# Side-chain replacements in a minibinder against a macroH2A1-like putative phosphatase

The starting design was a helical minibinder of 88 residues, directed at a putative phosphatase from Thermotogae that resembles the C-terminal domain of histone macroH2A1.

Target sequence: MGTFETIGSVKVGDVEIRFIVGDITKLDVDAIVNAANSYLQHGGGVAGAISRAGGPEIQKESDEYVRKNGPVPPGGVAVTGAGNLKAKYIIHTVGPIGDKEGNDEIMKKAFENIFSKADELAINSVAIPFVGTGIFGYPLENFIKVCVDETLKFFSNYKGPIKLVVFCDIDSSKVRKLLHSFENSSEHLKQR

Starting binder: MTEEEAMEFFDELLEKVLEGKPITIDDARRFRRLINEVDDDAELGPDDLGDILALLLALQDGQLTVEEFKERVKKHIEKVKEEKRENR

All structures and outcomes described here are computed predictions, and none was checked by experiment.

The binder lay mostly across loops of the target. Its second helix met target Gln41, Gln59 and Asp63. Its third helix ran past target Asn37, Ser38 and Tyr39, covered Ile135 and Phe136, and formed a salt bridge with Arg52. The following loop and fourth helix reached target Pro74, Ile97 and Lys100 and also bordered Ile135 and Phe136. Each round was compared with the parent sequence, meaning the best design up to that point.

## Round 1: aspartate in place of Leu57

With aspartate in place of Leu57, the target was predicted to be bound far more weakly than by the parent sequence. The leucine, in the binder's third helix, had rested against target Asn37 and Tyr39, and the variant had no reliable bound arrangement. A short, charged side chain was probably ill suited to covering an aromatic ring.

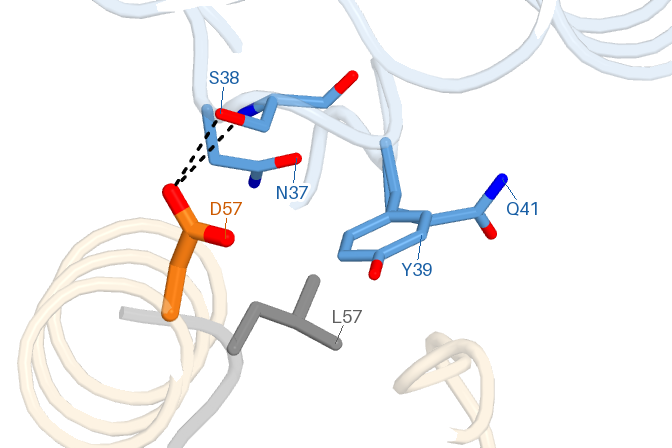
Aspartate in place of Leu57 near target Asn37, Ser38, Tyr39 and Gln41, with the old side chain gray, the new one orange and target residues blue. These views use one predicted model apiece and draw its polar contacts as dashes; the description keeps to bonds found in a majority of the models.

## Round 2: tyrosine in place of Arg32, leucine in place of Gln63

With tyrosine in place of Arg32 and leucine in place of Gln63, the modelled complex showed severely impaired binding. Arg32, in the second helix, had hydrogen-bonded to target Gln41 and touched Gln59. The binder's loop residue Gln63 had lain against target Pro74 and Ile97, with a backbone hydrogen bond to Lys100. The variant could not be placed with confidence, and this round could not separate the replacements.

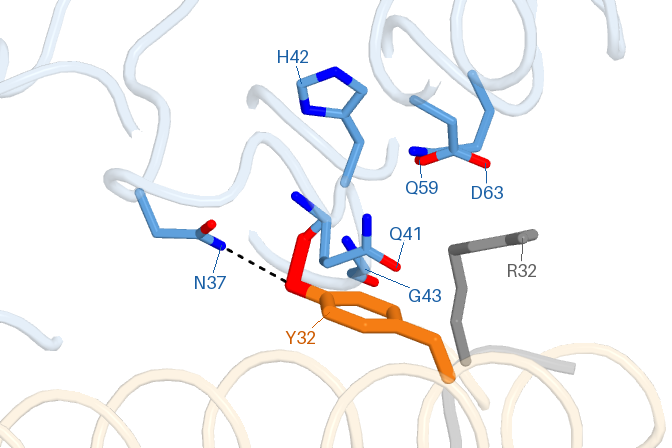
Tyrosine in place of Arg32, with target Gln41, His42, Gln59 and Asp63.

## Round 3: glutamine in place of Arg72

Glutamine in place of Arg72 made the binder far less sticky toward the target in the prediction. From the fourth helix, the arginine had donated a hydrogen bond to the backbone of target Phe136. Glutamine can also donate such bonds, but it is shorter, and no convincing complex emerged.

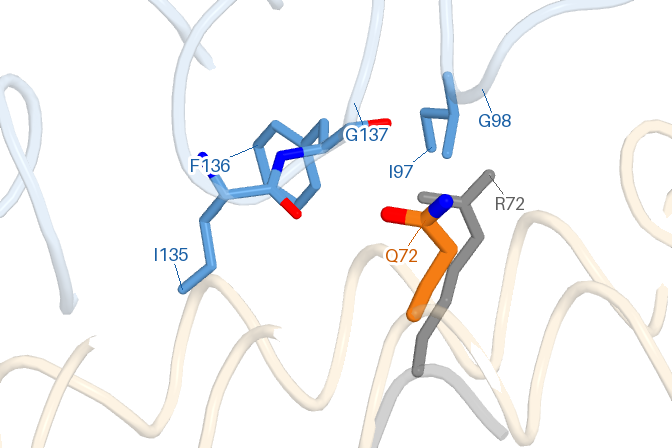
Glutamine in place of Arg72, with target Ile97, Ile135, Phe136 and Gly137.

## Round 4: isoleucine in place of Arg72

The computed verdict on isoleucine in place of Arg72 was a large loss in affinity. The binder again lacked a dependable position. Isoleucine cannot form the arginine's bond to the backbone of target Phe136, and its short, branched side chain may have been unable to reach that loop at all.

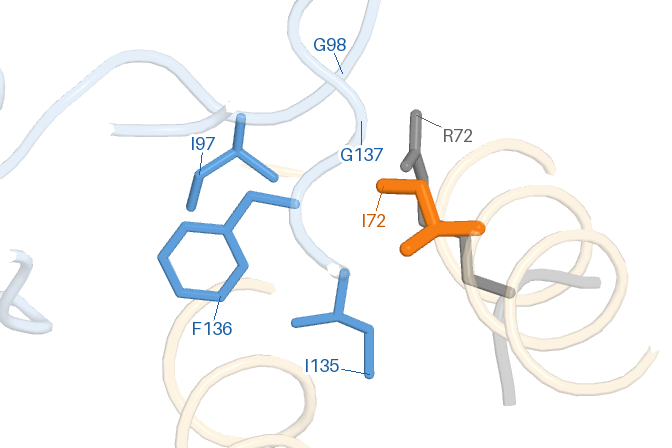
Isoleucine in place of Arg72, with target Ile97, Ile135, Phe136 and Gly137.

## Round 5: leucine in place of Arg29

If leucine were put in place of Arg29, the model suggested, binding would be essentially untouched. This second-helix position lost its salt bridge to target Asp63 but still leaned on that residue. Binder Asp26 gained a salt bridge to target Arg67, Ile25 met target Tyr39, and Ala28 shifted from target Gln41 to Tyr39. These gains may have offset the loss, and the starting design remained the parent.

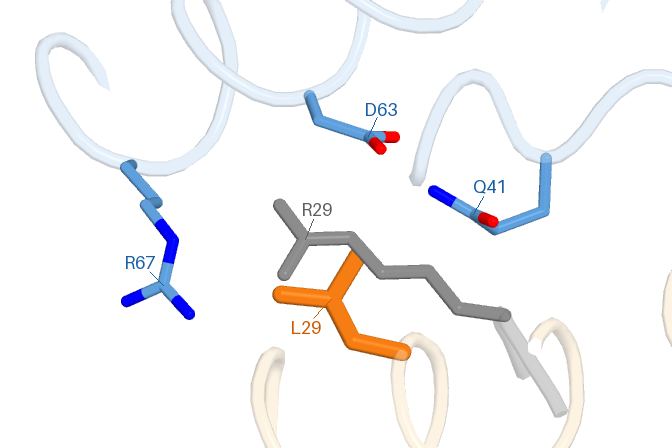
Leucine in place of Arg29, with target Gln41, Asp63 and Arg67.

## Round 6: valine in place of Asp61

With valine in place of Asp61, the target was expected to be held less well than by the parent sequence. The third-helix aspartate had hydrogen-bonded to target Ser38, whereas valine lay against Asn37 and Tyr39. Binder Ala28 and Arg29 also lost their contacts with target Gln41 and Asp63, respectively. Nonpolar contact apparently did not make up for a polar bond that may have helped to seat the binder.

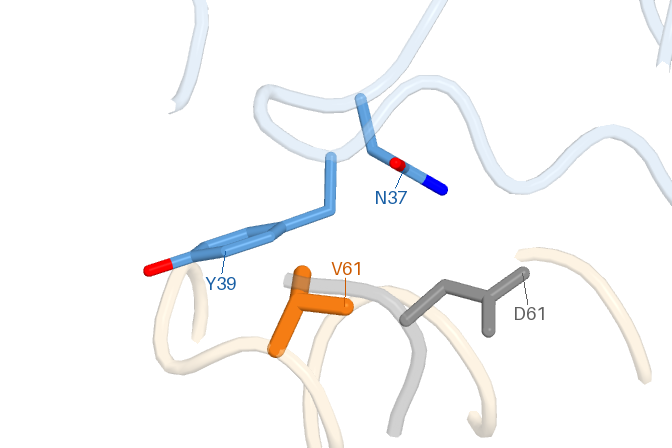
Valine in place of Asp61, with target Asn37 and Tyr39 and the old binder laid onto the new pose.

## Round 7: histidine in place of Asp51

With histidine in place of Asp51, the complex showed greatly impaired binding in the prediction. The aspartate, in the third helix, had sat against target Ile135. The variant gave no trustworthy arrangement, so it was unclear whether the bulkier ring or the lost charge was responsible.

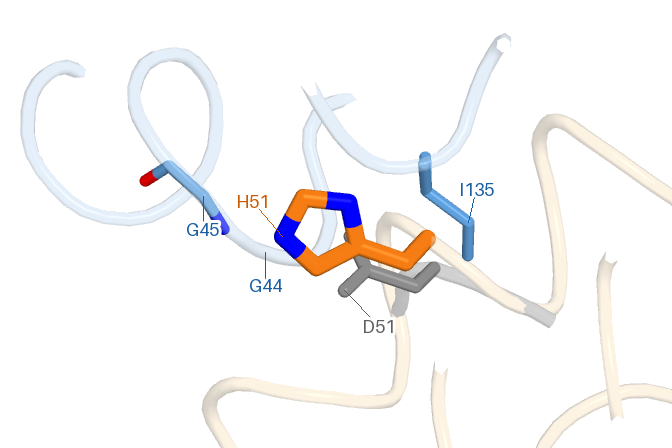
Histidine in place of Asp51, with target Gly44, Gly45 and Ile135.

## Round 8: isoleucine in place of Leu57

Isoleucine in place of Leu57 rendered the modelled binder far stickier, and the variant became the parent sequence. Isoleucine touched target Asn37 and Tyr39, as leucine had. Nearby, binder Ile25 came against Tyr39, and Ala28 moved there from target Gln41. Branching closer to the backbone may have let these nonpolar groups fit more snugly around the ring, although similar shifts in round 5 had brought no net gain.

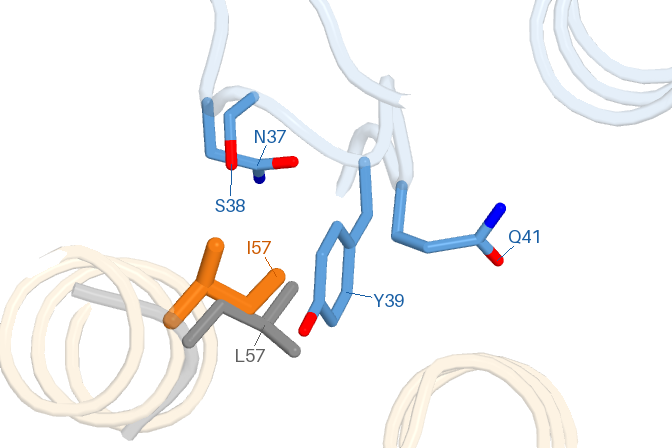
Isoleucine in place of Leu57, with target Asn37, Ser38, Tyr39 and Gln41.

## Round 9: phenylalanine in place of Leu55

For phenylalanine in place of Leu55, the likely reading was no real difference in predicted affinity. Both side chains lay on target Ile135 and Phe136 from the third helix. Binder Ile25 gained contact with target Val66, and Asp47 and Asp51 with target Gly44. The site evidently had room for a ring without rewarding it, and leucine stayed.

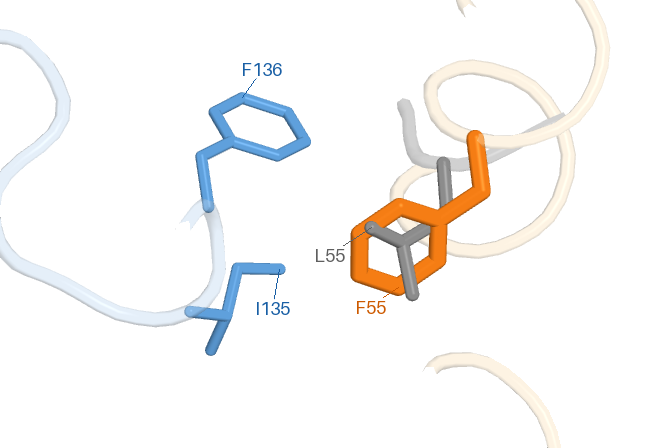
Phenylalanine in place of Leu55, with target Ile135 and Phe136.

## Round 10: glutamate in place of Ala28

Were glutamate put in place of Ala28, binding was predicted to be badly compromised. The alanine's methyl group, on the second helix, had sat against target Tyr39, and the variant found no credible position. The space was probably too tight or too nonpolar for a long, charged side chain.

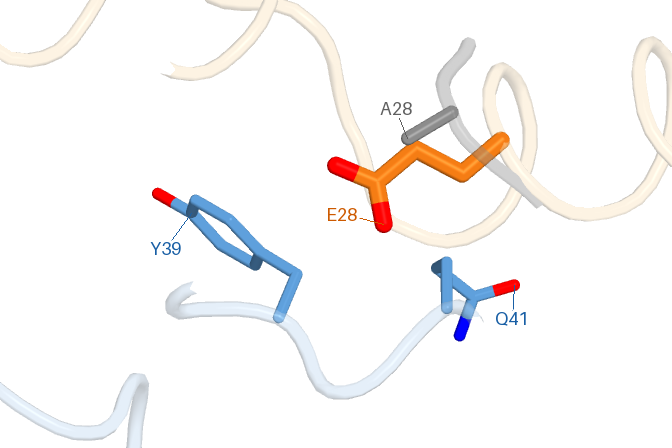
Glutamate in place of Ala28, with target Tyr39 and Gln41.

## Round 11: tryptophan in place of Ile23

With tryptophan in place of Ile23, the target was predicted to be bound more weakly than by the parent sequence. This binder loop residue had hydrogen-bonded through its backbone to target Tyr39. Tryptophan made no lasting contact with the target, and binder Ala28 also lost Tyr39. The large ring may have displaced the loop, showing how a side chain could affect a bond made by the backbone.

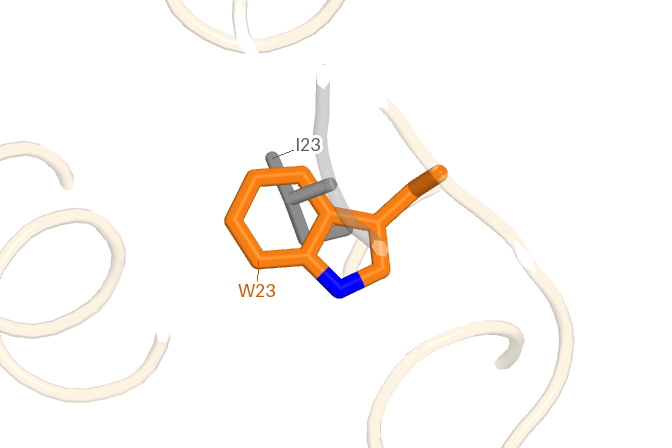
Tryptophan in place of Ile23, with the old binder laid onto the new pose and no target residue near enough to draw.

## Round 12: isoleucine in place of Arg29, arginine in place of Gln63

With isoleucine in place of Arg29 and arginine in place of Gln63, the computed complex showed improved binding, and both were carried forward. Ile29 still touched target Asp63 but gave up the salt bridge and a contact with Gln41. Binder Arg63 kept what glutamine had in the parent: contact with target Pro74 and Ile97, and hydrogen bonds involving Gly95 and Lys100.

Elsewhere, binder Ile25 reached target Val66 and Asp26 paired with target Arg67, while Arg32 left target Gln41 and Gln59 for the backbone of His42. The gain may have come from a resettled second helix, but neither replacement could be credited alone.

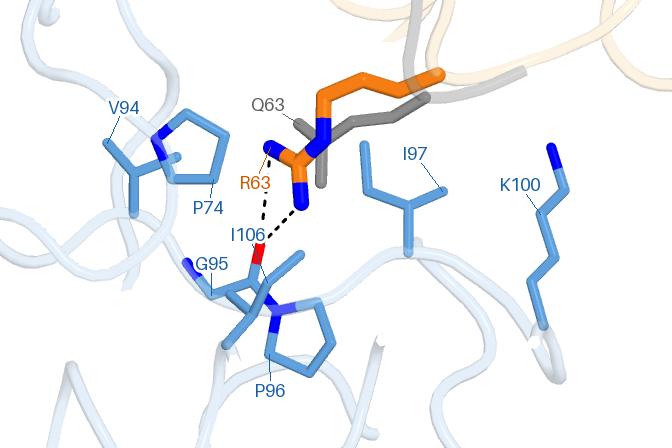
Arginine in place of Gln63, with target Pro74, Gly95, Ile97 and Lys100.

## Round 13: glutamine in place of Ile29, leucine in place of Arg63

Glutamine in place of Ile29 and leucine in place of Arg63 left the binder about equally sticky in the model, and the parent was kept. Gln29 touched target Gln41 instead of Asp63. Leu63 lost the bond to the backbone of target Gly95 but retained Pro74, Ile97 and its own backbone bond to Lys100. Binder Ile25 gained target Pro71, while contacts with target Arg67 and Gly44 lapsed. The tolerance of Leu63 cast suspicion on Tyr32 in round 2, although the backgrounds differed.

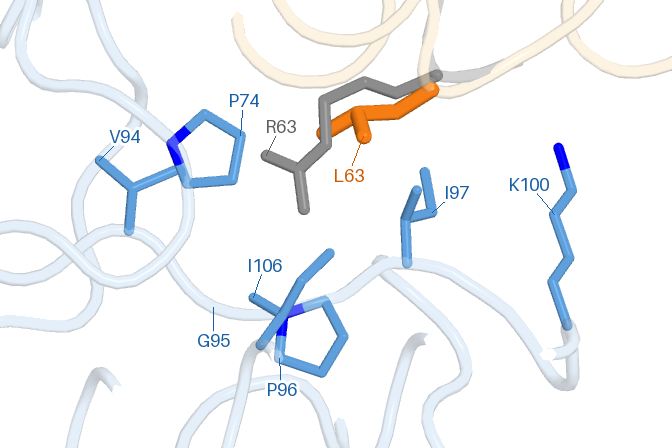
Leucine in place of Arg63, with target Pro74, Gly95, Ile97 and Lys100.

## Round 14: methionine in place of Arg72

The prediction for methionine in place of Arg72 was probably no real change in affinity, so arginine stayed. Hydrogen bonds to the backbone of target Ile135 and Phe136 gave way to nonpolar contact with Phe136. Long, flexible methionine may have reached where glutamine and isoleucine could not. Those had been tried in the starting design, however, and the newer parent may simply have been more forgiving.

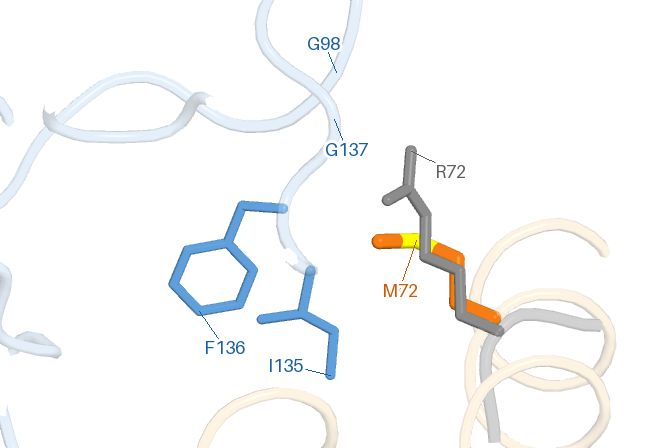
Methionine in place of Arg72, with target Gly98, Ile135, Phe136 and Gly137.

## Round 15: glutamine in place of Ile57

If glutamine stood in place of Ile57, binding would be severely compromised, according to the model. The isoleucine had nestled against target Asn37, Tyr39 and Gln41, and the variant had no well-defined complex. Together with the aspartate result, this suggested that the site disfavored polar groups even when uncharged.

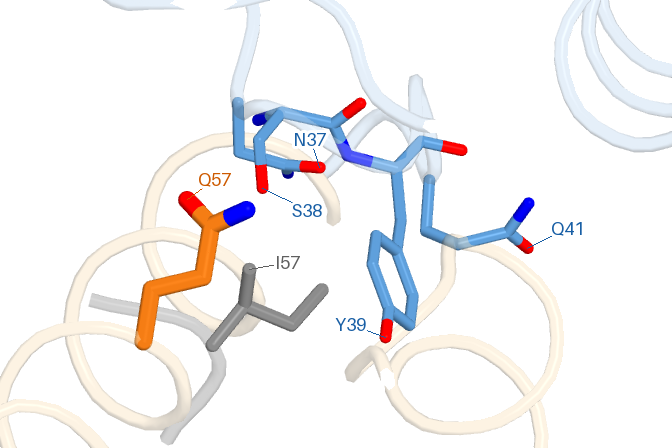
Glutamine in place of Ile57, with target Asn37, Ser38, Tyr39 and Gln41 and the variant laid onto the earlier design's pose.

## Round 16: glutamate in place of Leu55

With glutamate in place of Leu55, the target was expected to be bound about as well as by the parent sequence, which was retained. Glutamate did not maintain leucine's contacts with target Ile135 and Phe136, and binder Ile57 lost target Asn37. However, binder Arg72 settled against Phe136, and Arg32 regained target Gln41 and Gln59. Since phenylalanine had also been neutral, position 55 seemed to contribute little that could not be made up elsewhere.

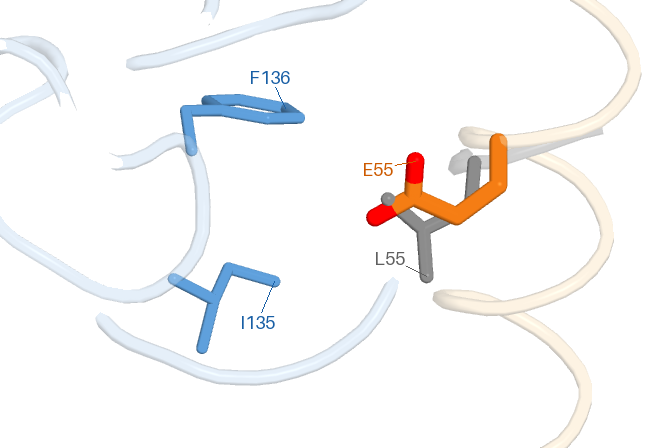
Glutamate in place of Leu55, with target Ile135 and Phe136.

## Round 17: leucine in place of Ile25

With leucine in place of Ile25, the complex showed improved predicted binding, and the replacement was kept. Both side chains, in the second helix, touched target Tyr39, Val66 and Arg67. Binder Arg32 returned from target His42 to Gln41 and Gln59, while Asp47 and Asp51 lost target Gly44. Leucine's shape may have seated the helix better, though the contacts alone did not explain the gain.

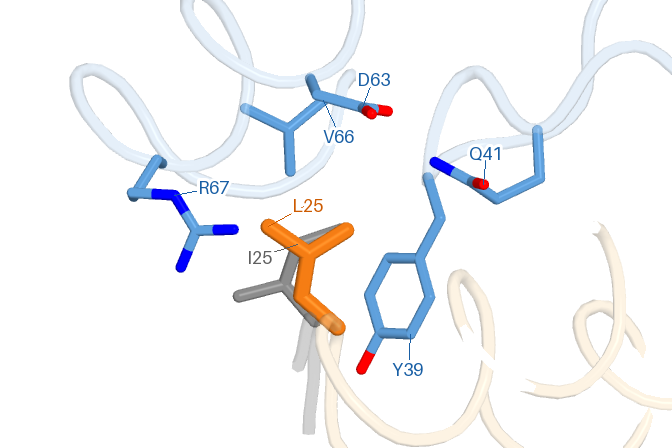
Leucine in place of Ile25, with target Tyr39, Gln41, Asp63, Val66 and Arg67.

## The resulting design and the target's preferences

The best design came from round 17 and carried Leu25, Ile29, Ile57 and Arg63. Its interface was modelled with confidence, and its predicted binding was far better than that of the starting design.

Final binder: MTEEEAMEFFDELLEKVLEGKPITLDDAIRFRRLINEVDDDAELGPDDLGDILALLIALQDGRLTVEEFKERVKKHIEKVKEEKRENR

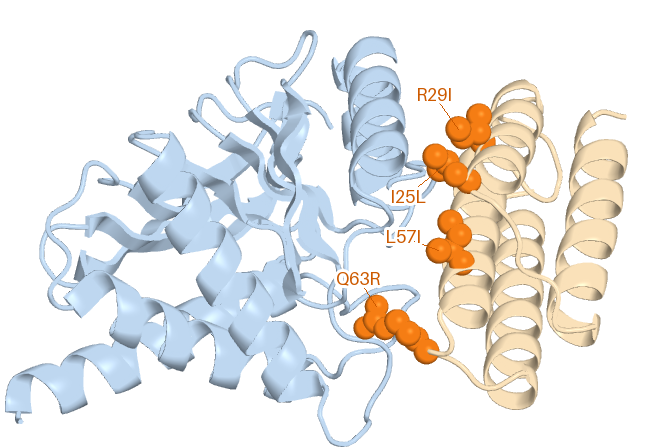
The whole final complex, with the target pale blue, the binder pale orange and side chains that differ from the start as orange spheres.

Above all, the predictions favored a close nonpolar fit around target Tyr39: isoleucine at binder position 57, leucine at 25 and a small alanine at 28, with the backbone of Ile23 positioned to hydrogen-bond to the tyrosine. Around this core, they favored keeping binder Asp61 at target Ser38, Asp51 beside target Ile135 and, less certainly, Arg32 at target Gln41. Position 72 appeared to suit a long side chain, arginine or methionine, reaching toward target Phe136.

Positions 29, 55 and 63 were more permissive, although Ile29 and Arg63 were favored as a pair. Salt bridges from binder Asp26, Asp47 and Glu68 to target Arg67, Arg52 and Lys100, respectively, were present but never probed directly. The predictions argued against polar side chains at binder position 57, glutamate at 28, tryptophan at 23, histidine at 51, valine at 61, and glutamine or isoleucine at 72.